Student: Which surface of the target does this binder cover? The target is a coil containing protein from a tailed bacteriophage (unclassified Caudoviricetes), and the binder is a 66-residue minibinder. Here are the two sequences.
Target: MFKSVTAVALLWCGIYYDLHIESREEIKMSNFTTELKTVKARKEHDCDCYQRVMESGYALIDFDEKYHDELNKLAGNKGKIEVGEEHFEWSGCFDGEMFTAKANKVMHELVCEMEWFDE
Starting binder: QLVINAYHLRLYRTDPRRFRRLRLNQFRARAGRRITLSQAKELFPEDWARLRRVMRRYRRARRRAQ

The two are predicted to dock like this:
């Protein structure tokens, strides 16, 4: 059993630092995202939301059980949206760069619940 | 406070996986049991919201440092 009290304090003590940085960045940014489209995959695509899960460092058991079946499916198919799968597609601009993203519907729900798009 | 902020920014920038694990462990300690991320959000919604606001600001700071 280990001490995590210091870690809690570190997470909650950043307000002043963040305010200073935020005000200096306003001029450079024009970020947006489009509405989600539901499309049917004509070929395999990487799931961008599952990629975030893989990069997160969390284990399967750290996620709610409602995500486990789809997480296991994506682990078994190398993170692919399968041919014929209805999935979400959207576009946007992040940090001056245009992008298009595709995601399994359940993985998109997971990322939304975790609020990882705000990161 | 500066030590706390500097450590936190350094950890997020250099080891975001460890940072994310630390956050979950903080929620687990508060709950007194092992919980999922969804449970942490459900049990501690105000703390979760504060964490998300802080994380957005740290992301901006990390980008400027790069």
């Amino acid at each position: 059993m280990f001490k995590s009290v210091t870690a809690v304090a570190l997470l909650w003590c950043g307000i002043y630092y963040d305010l200073h940085i935020e005000s200096r960045e306003e001029i450079k940014m024009s970020n947006f995202t489009t509405e989600l489209k539901t499309v049917k995959a004509r070929k395999e695509h990487d799931c961008d939301c599952y990629q975030r899960v893989m990069e997160s460092g969390y284990a399967l058991i750290d996620f709610d059980e409602k995500y486990h079946d789809e997480l296991n499916k994506l682990a078994g198919n190398k993170g692919k949206i399968e041919v014929g799968e209805e999935h979400f597609e959207w576009s946007g601009c992040f940090d001056g760069e245009m992008f298009t993203a595709k995601a399994n519907k359940v993985m998109h729900e997971l990322v939304c619940e975790m609020e990882w798009f705000d990161e | 406070q500066l030590v706390i902020n500097a450590y936190h920014l350094r950890l997020y920038r250099t080891d975001p996986r460890r940072f994310r694990r630390l956050r979950l462990n903080q929620f687990r300690a508060r709950a007194g049991r092992r919980i999922t991320l969804s449970q942490a959000k459900e049990l501690f919604p105000e703390d979760w919201a504060r964490l998300r606001r802080v994380m957005r600001r740290y992301r901006r700071a990390r980008r400027r440092a790069q």

Tutor: It covers two stretches of the target, residues 54 to 67 and 113 to 119. Much of that surface is acidic: E55, D62, D64, E113, E115, D118 and E119. Between the acids lie greasier spots, Y58, F63 and M114, and some exposed backbone. The binder meets it with arginines from helix 2 (R17, R20, R21, R28) and helix 4 (R52, R56, R59), plus K41, while L24, L37 and W48 cover the greasy spots. Both the structures and the effects on binding that we discuss come from a prediction model, not from laboratory tests. I'll call the best design so far the incumbent; at first, that is the starting binder.

Student: Step 1 is R20H. In the binder's helix 2, R20 lies against the target's S56 and Y58, forms a salt bridge with E119, and has a backbone hydrogen bond to Y58. Is the mutation favourable?

Tutor: No, it is predicted to be strongly unfavourable, so the incumbent stays. H20 still touches S56 and Y58 and hydrogen-bonds to both, but the salt bridge with E119 is gone. R17 also loses its hold on E55. The likely reason is charge: histidine is mostly neutral at ordinary pH, whereas arginine is reliably positive.

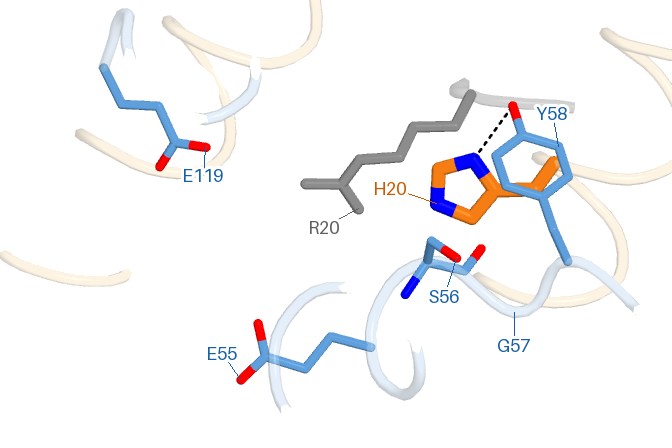
Close-up of R20H, with the old side chain in gray, the new one in orange and target residues E55, S56, G57, Y58 and E119 in blue. Each close-up shows one of several predicted models, with close polar atoms joined by dashes; some don't hold up in repeat predictions, and the text doesn't count them.

Student: Step 2 is H8I, in helix 1. H8 has no steady contact with the target. Does the variant bind more tightly or more loosely than the incumbent?

Tutor: Neither; it is predicted to bind about as well, and the incumbent stays. I8 doesn't reach the target either. The pose moves somewhat, but a residue away from the interface plausibly has little direct say in binding.

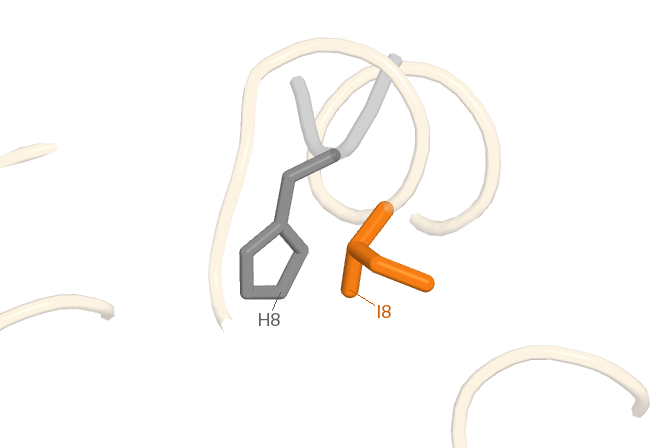
Close-up of H8I, with the old binder laid onto the new pose and no target residue near enough to be drawn.

Student: Step 3 is Y12N, also in helix 1. Y12 only grazes the target's E119. Any binding benefit?

Tutor: No benefit and no harm, according to the prediction, so the incumbent is unchanged. N12 loses that glancing contact, while R52 picks up one with D118. The tyrosine was probably contributing little.

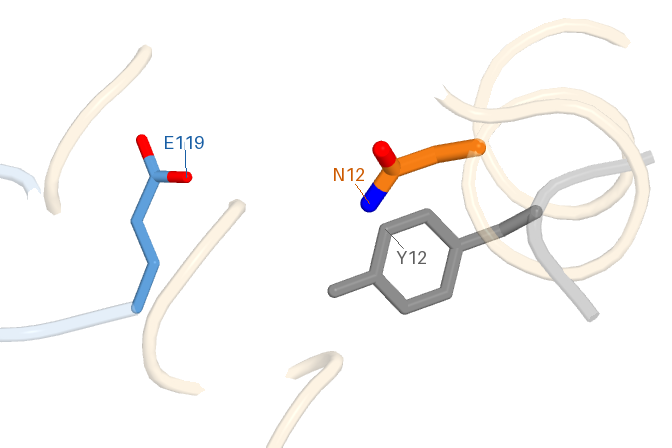
Close-up of Y12N, with target residue E119.

Student: Step 4 is R52F, in helix 4. R52 forms a salt bridge with E119, hydrogen-bonds to the backbone of E115, and rests against both residues. Is phenylalanine favourable there?

Tutor: No, the prediction is unfavourable, and the incumbent stays. F52 lies against W116 and E119, so it still makes contact. But it can't form a salt bridge or a side-chain hydrogen bond, which is probably a poor trade beside acids.

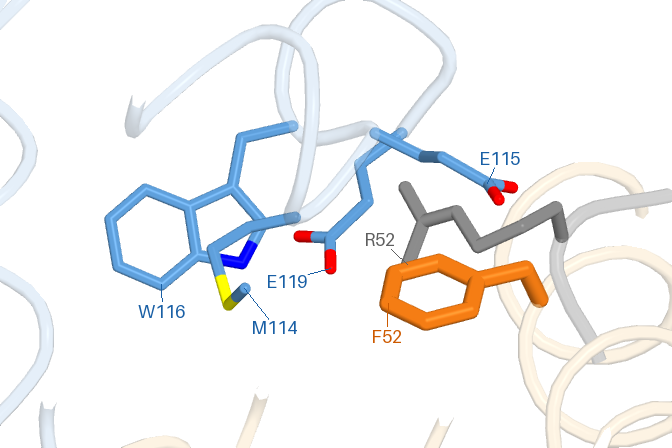
Close-up of R52F, with target residues M114, E115, W116 and E119.

Student: Step 5 is L51F, next door in helix 4. L51 has no steady contact with the target. Does the change tighten or loosen binding?

Tutor: It is predicted to bind more tightly, so L51F is carried forward and the variant becomes the incumbent. F51 just brushes the target's Y58, and R17 loses its hydrogen bond to the backbone of E55. Two aromatic rings can suit each other, but so slight a contact doesn't really explain the gain.

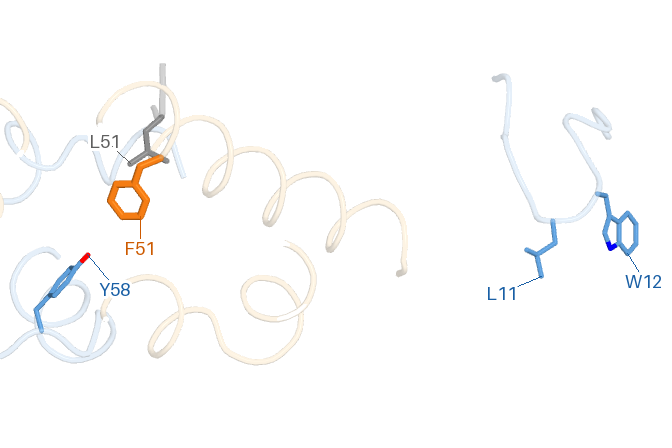
Close-up of L51F, with target residues L11, W12 and Y58.

Student: Step 6 combines R18A + R34P + F51P. R18 has no steady contact, R34 in the loop lightly touches I61 and D62, and F51 brushes Y58. Any benefit?

Tutor: Yes, a predicted benefit, and all three mutations are carried into the new incumbent. None of the new residues holds the target steadily. The changes appear elsewhere: R52 swaps its salt bridge with E119 for one with E115 and also reaches D118, while R56 hydrogen-bonds to the backbone of D118. In exchange, W48 loses its hydrogen bond to E115, and R59 its contact with E119. The three mutations came together, so we can't say which one helps.

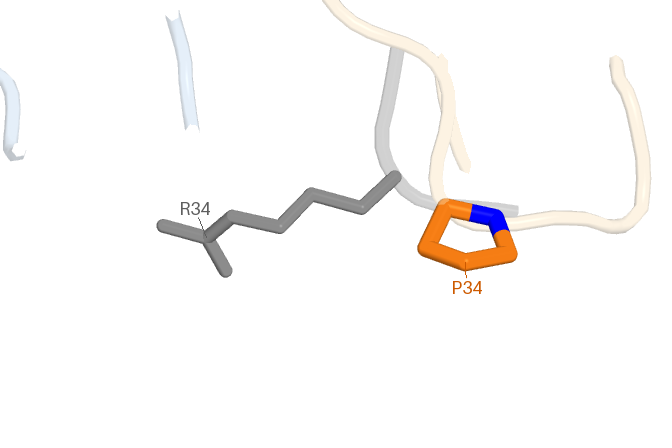
Close-up of R34P, with the old binder laid onto the new pose and no target residue near enough to be drawn.

Student: Step 7 is R21K + R28A + A65L. R21 and R28 both form salt bridges with the target's D62, and R21 also hydrogen-bonds to the backbone of G57. A65 has no steady contact. Is the set favourable?

Tutor: No, it is predicted to be strongly unfavourable, and the incumbent stays. None of the three new residues has a steady contact, and R56 loses its hydrogen bond to D118. Leaving D62 without either positive partner is a plausible cause, though the trial can't separate the three changes.

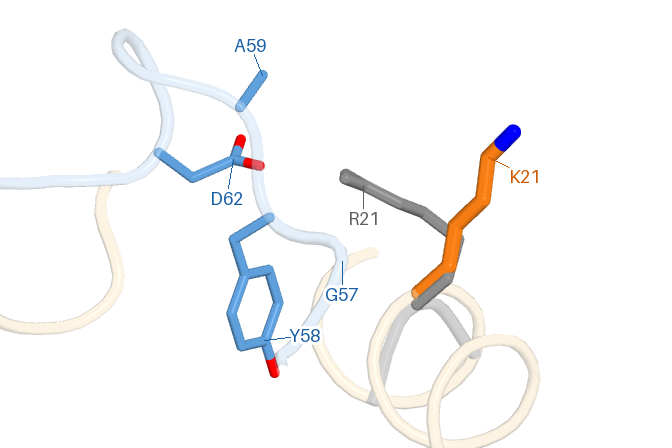
Close-up of R21K, with target residues G57, Y58, A59 and D62.

Student: Step 8 is A6E + R20H + Y58M, where Y58 is the binder's own tyrosine. R20 now touches S56 and the target's Y58, hydrogen-bonds to the backbone of S56, and forms a salt bridge with E119. A6 and the binder's Y58 have no steady contact. Tighter or looser?

Tutor: Much looser, by the prediction, so the incumbent stays. H20 keeps its contacts with S56 and the target's Y58 but loses the salt bridge with E119. T36 also lets go of D64. The lost charge pairing fits what we saw in step 1, but the other two mutations may contribute.

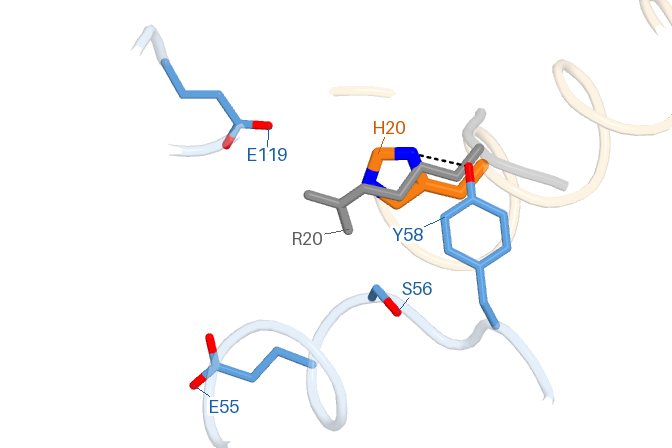
Close-up of R20H within the triple mutant, with target residues E55, S56, Y58 and E119.

Student: Step 9 is Q39E + R52I + M55D. R52 forms a salt bridge with E115 and lies against E115, D118 and E119; Q39 and M55 have no steady contact. Any benefit?

Tutor: None. The set is predicted to be a serious liability, and the incumbent stays. I52 keeps only a contact with E119, and neither E39 nor D55 reaches the target steadily. An uncharged side chain can't pair with E115, and two added negative charges are unlikely to help near an acidic surface. The shares can't be divided.

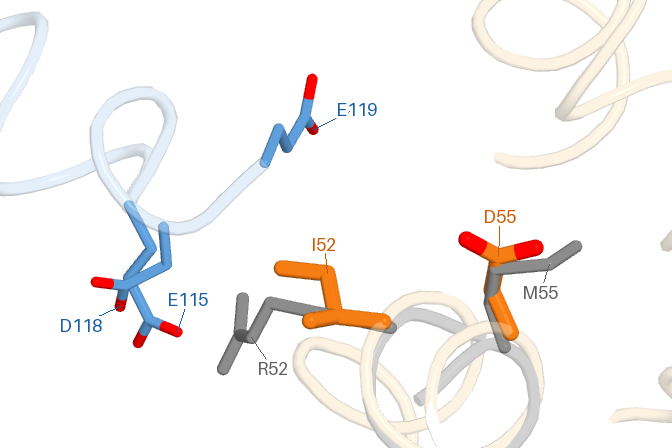
Close-up of R52I and M55D, with target residues E115, D118 and E119.

Student: Step 10 is P34R + R52I + M55D. It restores the original arginine at 34 and has the same changes at 52 and 55. P34 and M55 have no steady contact, while R52 has the acidic contacts you just described. Is it favourable?

Tutor: No, it is strongly unfavourable in the prediction, and the incumbent stays. The binder settles into a different pose, where R34 only grazes I61 and I52 has no steady contact. Losing the charge at 52 is again a likely factor, but this trial doesn't isolate it.

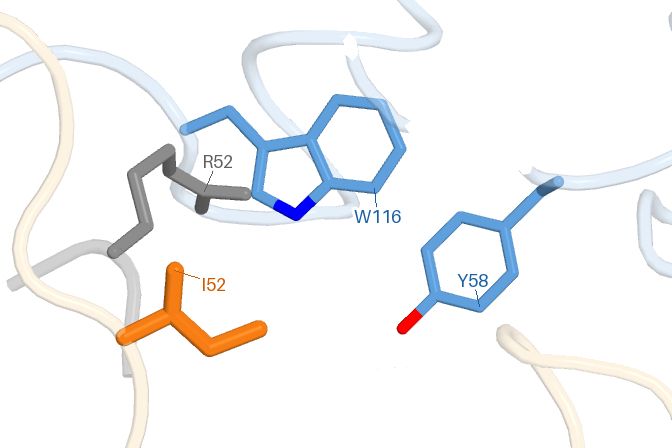
Close-up of R52I, with the old binder laid onto the new pose and target residues Y58 and W116.

Student: Step 11 is R20H alone, now in the current incumbent. R20 has the same contacts as in step 8. Does it bind more tightly or more loosely?

Tutor: Much more loosely, the model predicts, so the incumbent stays. H20 still touches S56 and Y58 and gains a backbone hydrogen bond to Y58, but the salt bridge with E119 and the hydrogen bond to S56 are gone. R21 also loses its bond to the backbone of G57. In step 1, H20 did hydrogen-bond to S56 and still fared badly, so the missing charge pairing with E119 looks like the more consistent explanation.

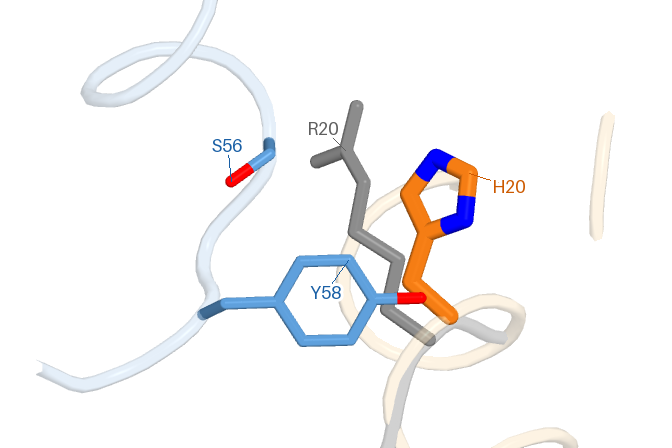
Close-up of R20H alone, with the old binder laid onto the new pose and target residues S56 and Y58.

Student: Step 12 is L9E + R33E + M55D. None of the three old residues has a steady contact. Any benefit?

Tutor: None; it is a predicted liability, and the incumbent stays. The new residues don't reach the target steadily either. R62 gains a hold on E119, but R52 loses D118 and R56 its hydrogen bond there. All three mutations make the binder more negative, which plausibly weakens its attraction to an acidic surface.

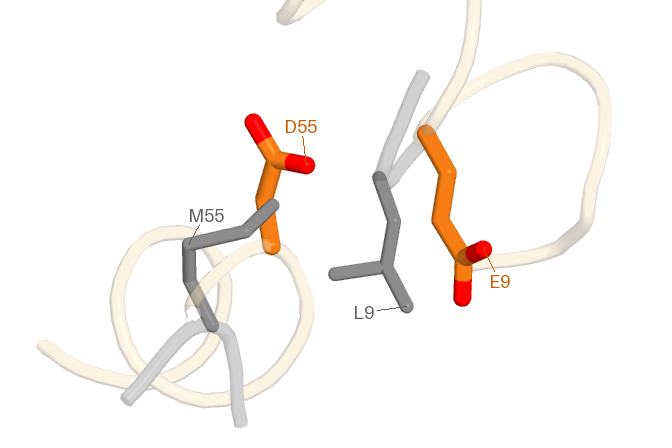
Close-up of L9E and M55D, with no target residue near enough to be drawn.

Student: Step 13 is A61L, in helix 4. A61 has no steady contact. Is leucine favourable?

Tutor: It is predicted to be neutral, neither favourable nor harmful, so the incumbent stays. L61 makes no steady contact, which fits the flat result.

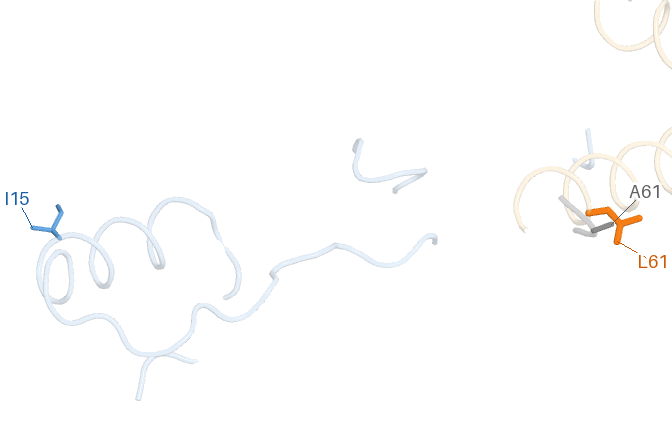
Close-up of A61L, with target residue I15.

Student: Step 14 is R17Y + R20D + R52T. R17 touches E55 and G57 and hydrogen-bonds to the backbone of E55. R20 and R52 have the contacts we've covered. Tighter or looser?

Tutor: Much looser, as predicted, and the incumbent stays. The model can't place this variant reliably, so its new contacts can't be read. Three arginines disappear from an acidic surface, and D20 would bring a negative charge towards E119. That is a plausible cause for the set, not for any one mutation.

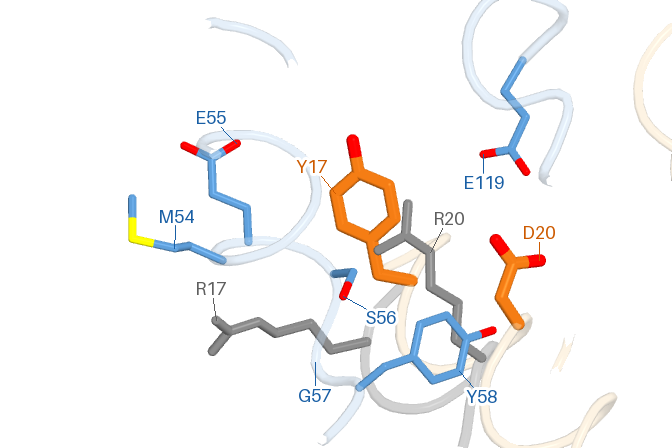
Close-up of R20D and R17Y, with the variant laid onto the earlier design's pose and target residues M54, E55, S56, G57, Y58 and E119.

Student: Step 15 is S38D + A65S + Q66I. S38 touches D64 and hydrogen-bonds to E113; A65 and Q66 have no steady contact. Any benefit?

Tutor: None; the prediction is a severe liability, and the incumbent stays. Again the model gives no dependable placement, so there are no new contacts to interpret. Aspartate beside D64 and E113 would probably be repelled, but the other two mutations cloud the verdict.

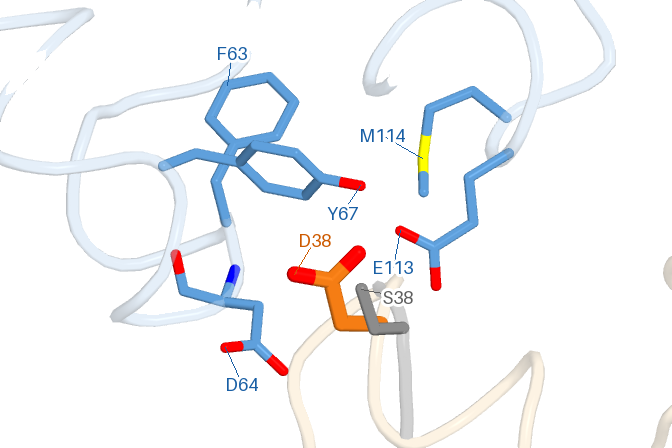
Close-up of S38D, with the variant laid onto the earlier design's pose and target residues F63, D64, Y67, E113 and M114.

Student: Step 16 is R30M, in helix 2. R30 has no steady contact. Is it favourable?

Tutor: No, it is predicted to be unfavourable, and the incumbent stays. M30 has no steady contact either, so the contacts don't explain the loss. Giving up a positive charge near an acidic target may matter, but that is only a guess.

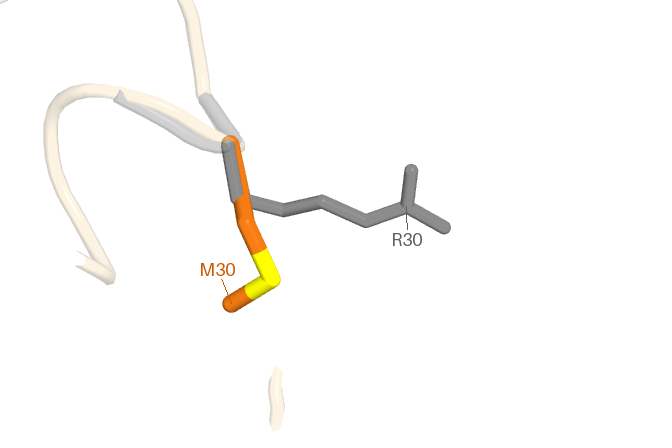
Close-up of R30M, with the old binder laid onto the new pose and no target residue near enough to be drawn.

Student: So which design ends up best?

Tutor: The incumbent from step 6, which is the starting binder with R18A, R34P and L51P. It is predicted to bind far better than the start.
Final binder: QLVINAYHLRLYRTDPRAFRRLRLNQFRARAGRPITLSQAKELFPEDWARPRRVMRRYRRARRRAQ

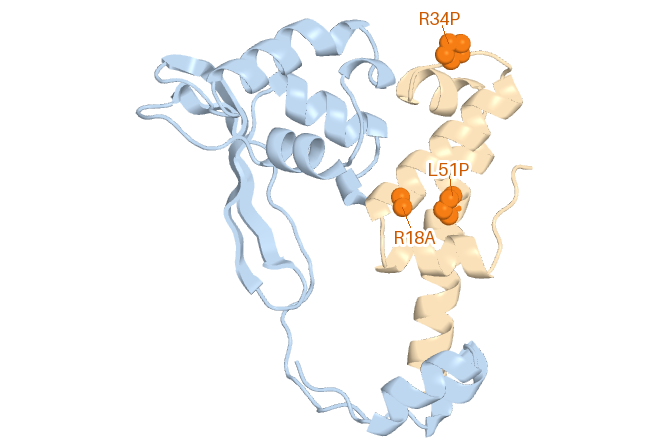
The whole final complex, with the target in pale blue, the binder in pale orange and the side chains that differ from the start as orange spheres.

Student: What does this target want from a binder, then?

Tutor: The predictions favor positive side chains set against its acids. Position 20 is the clearest case: arginine pairs with E119, and histidine fares far worse both times it is tried alone. Position 52 also favors arginine, near E115, D118 and E119. Phenylalanine alone is worse there, and isoleucine and threonine appear only in sets that fail.

R21 and R28 both pair with D62 and are best kept, though they were only changed together. R17, K41 and R56 add further polar contacts, and L24, L37 and W48 cover Y58, F63 and M114; of these, only R17 was varied, and only within a set. At 38, a small, uncharged serine fits between D64 and E113, and aspartate is a doubtful choice.

Avoid adding negative charge: every set that does so is predicted to do worse, though none tests a single acid alone. Positions 8, 12 and 61 tolerate the one change tried at each. Residues off the interface can still matter, as 51 and 30 show, and there the contacts give little guidance.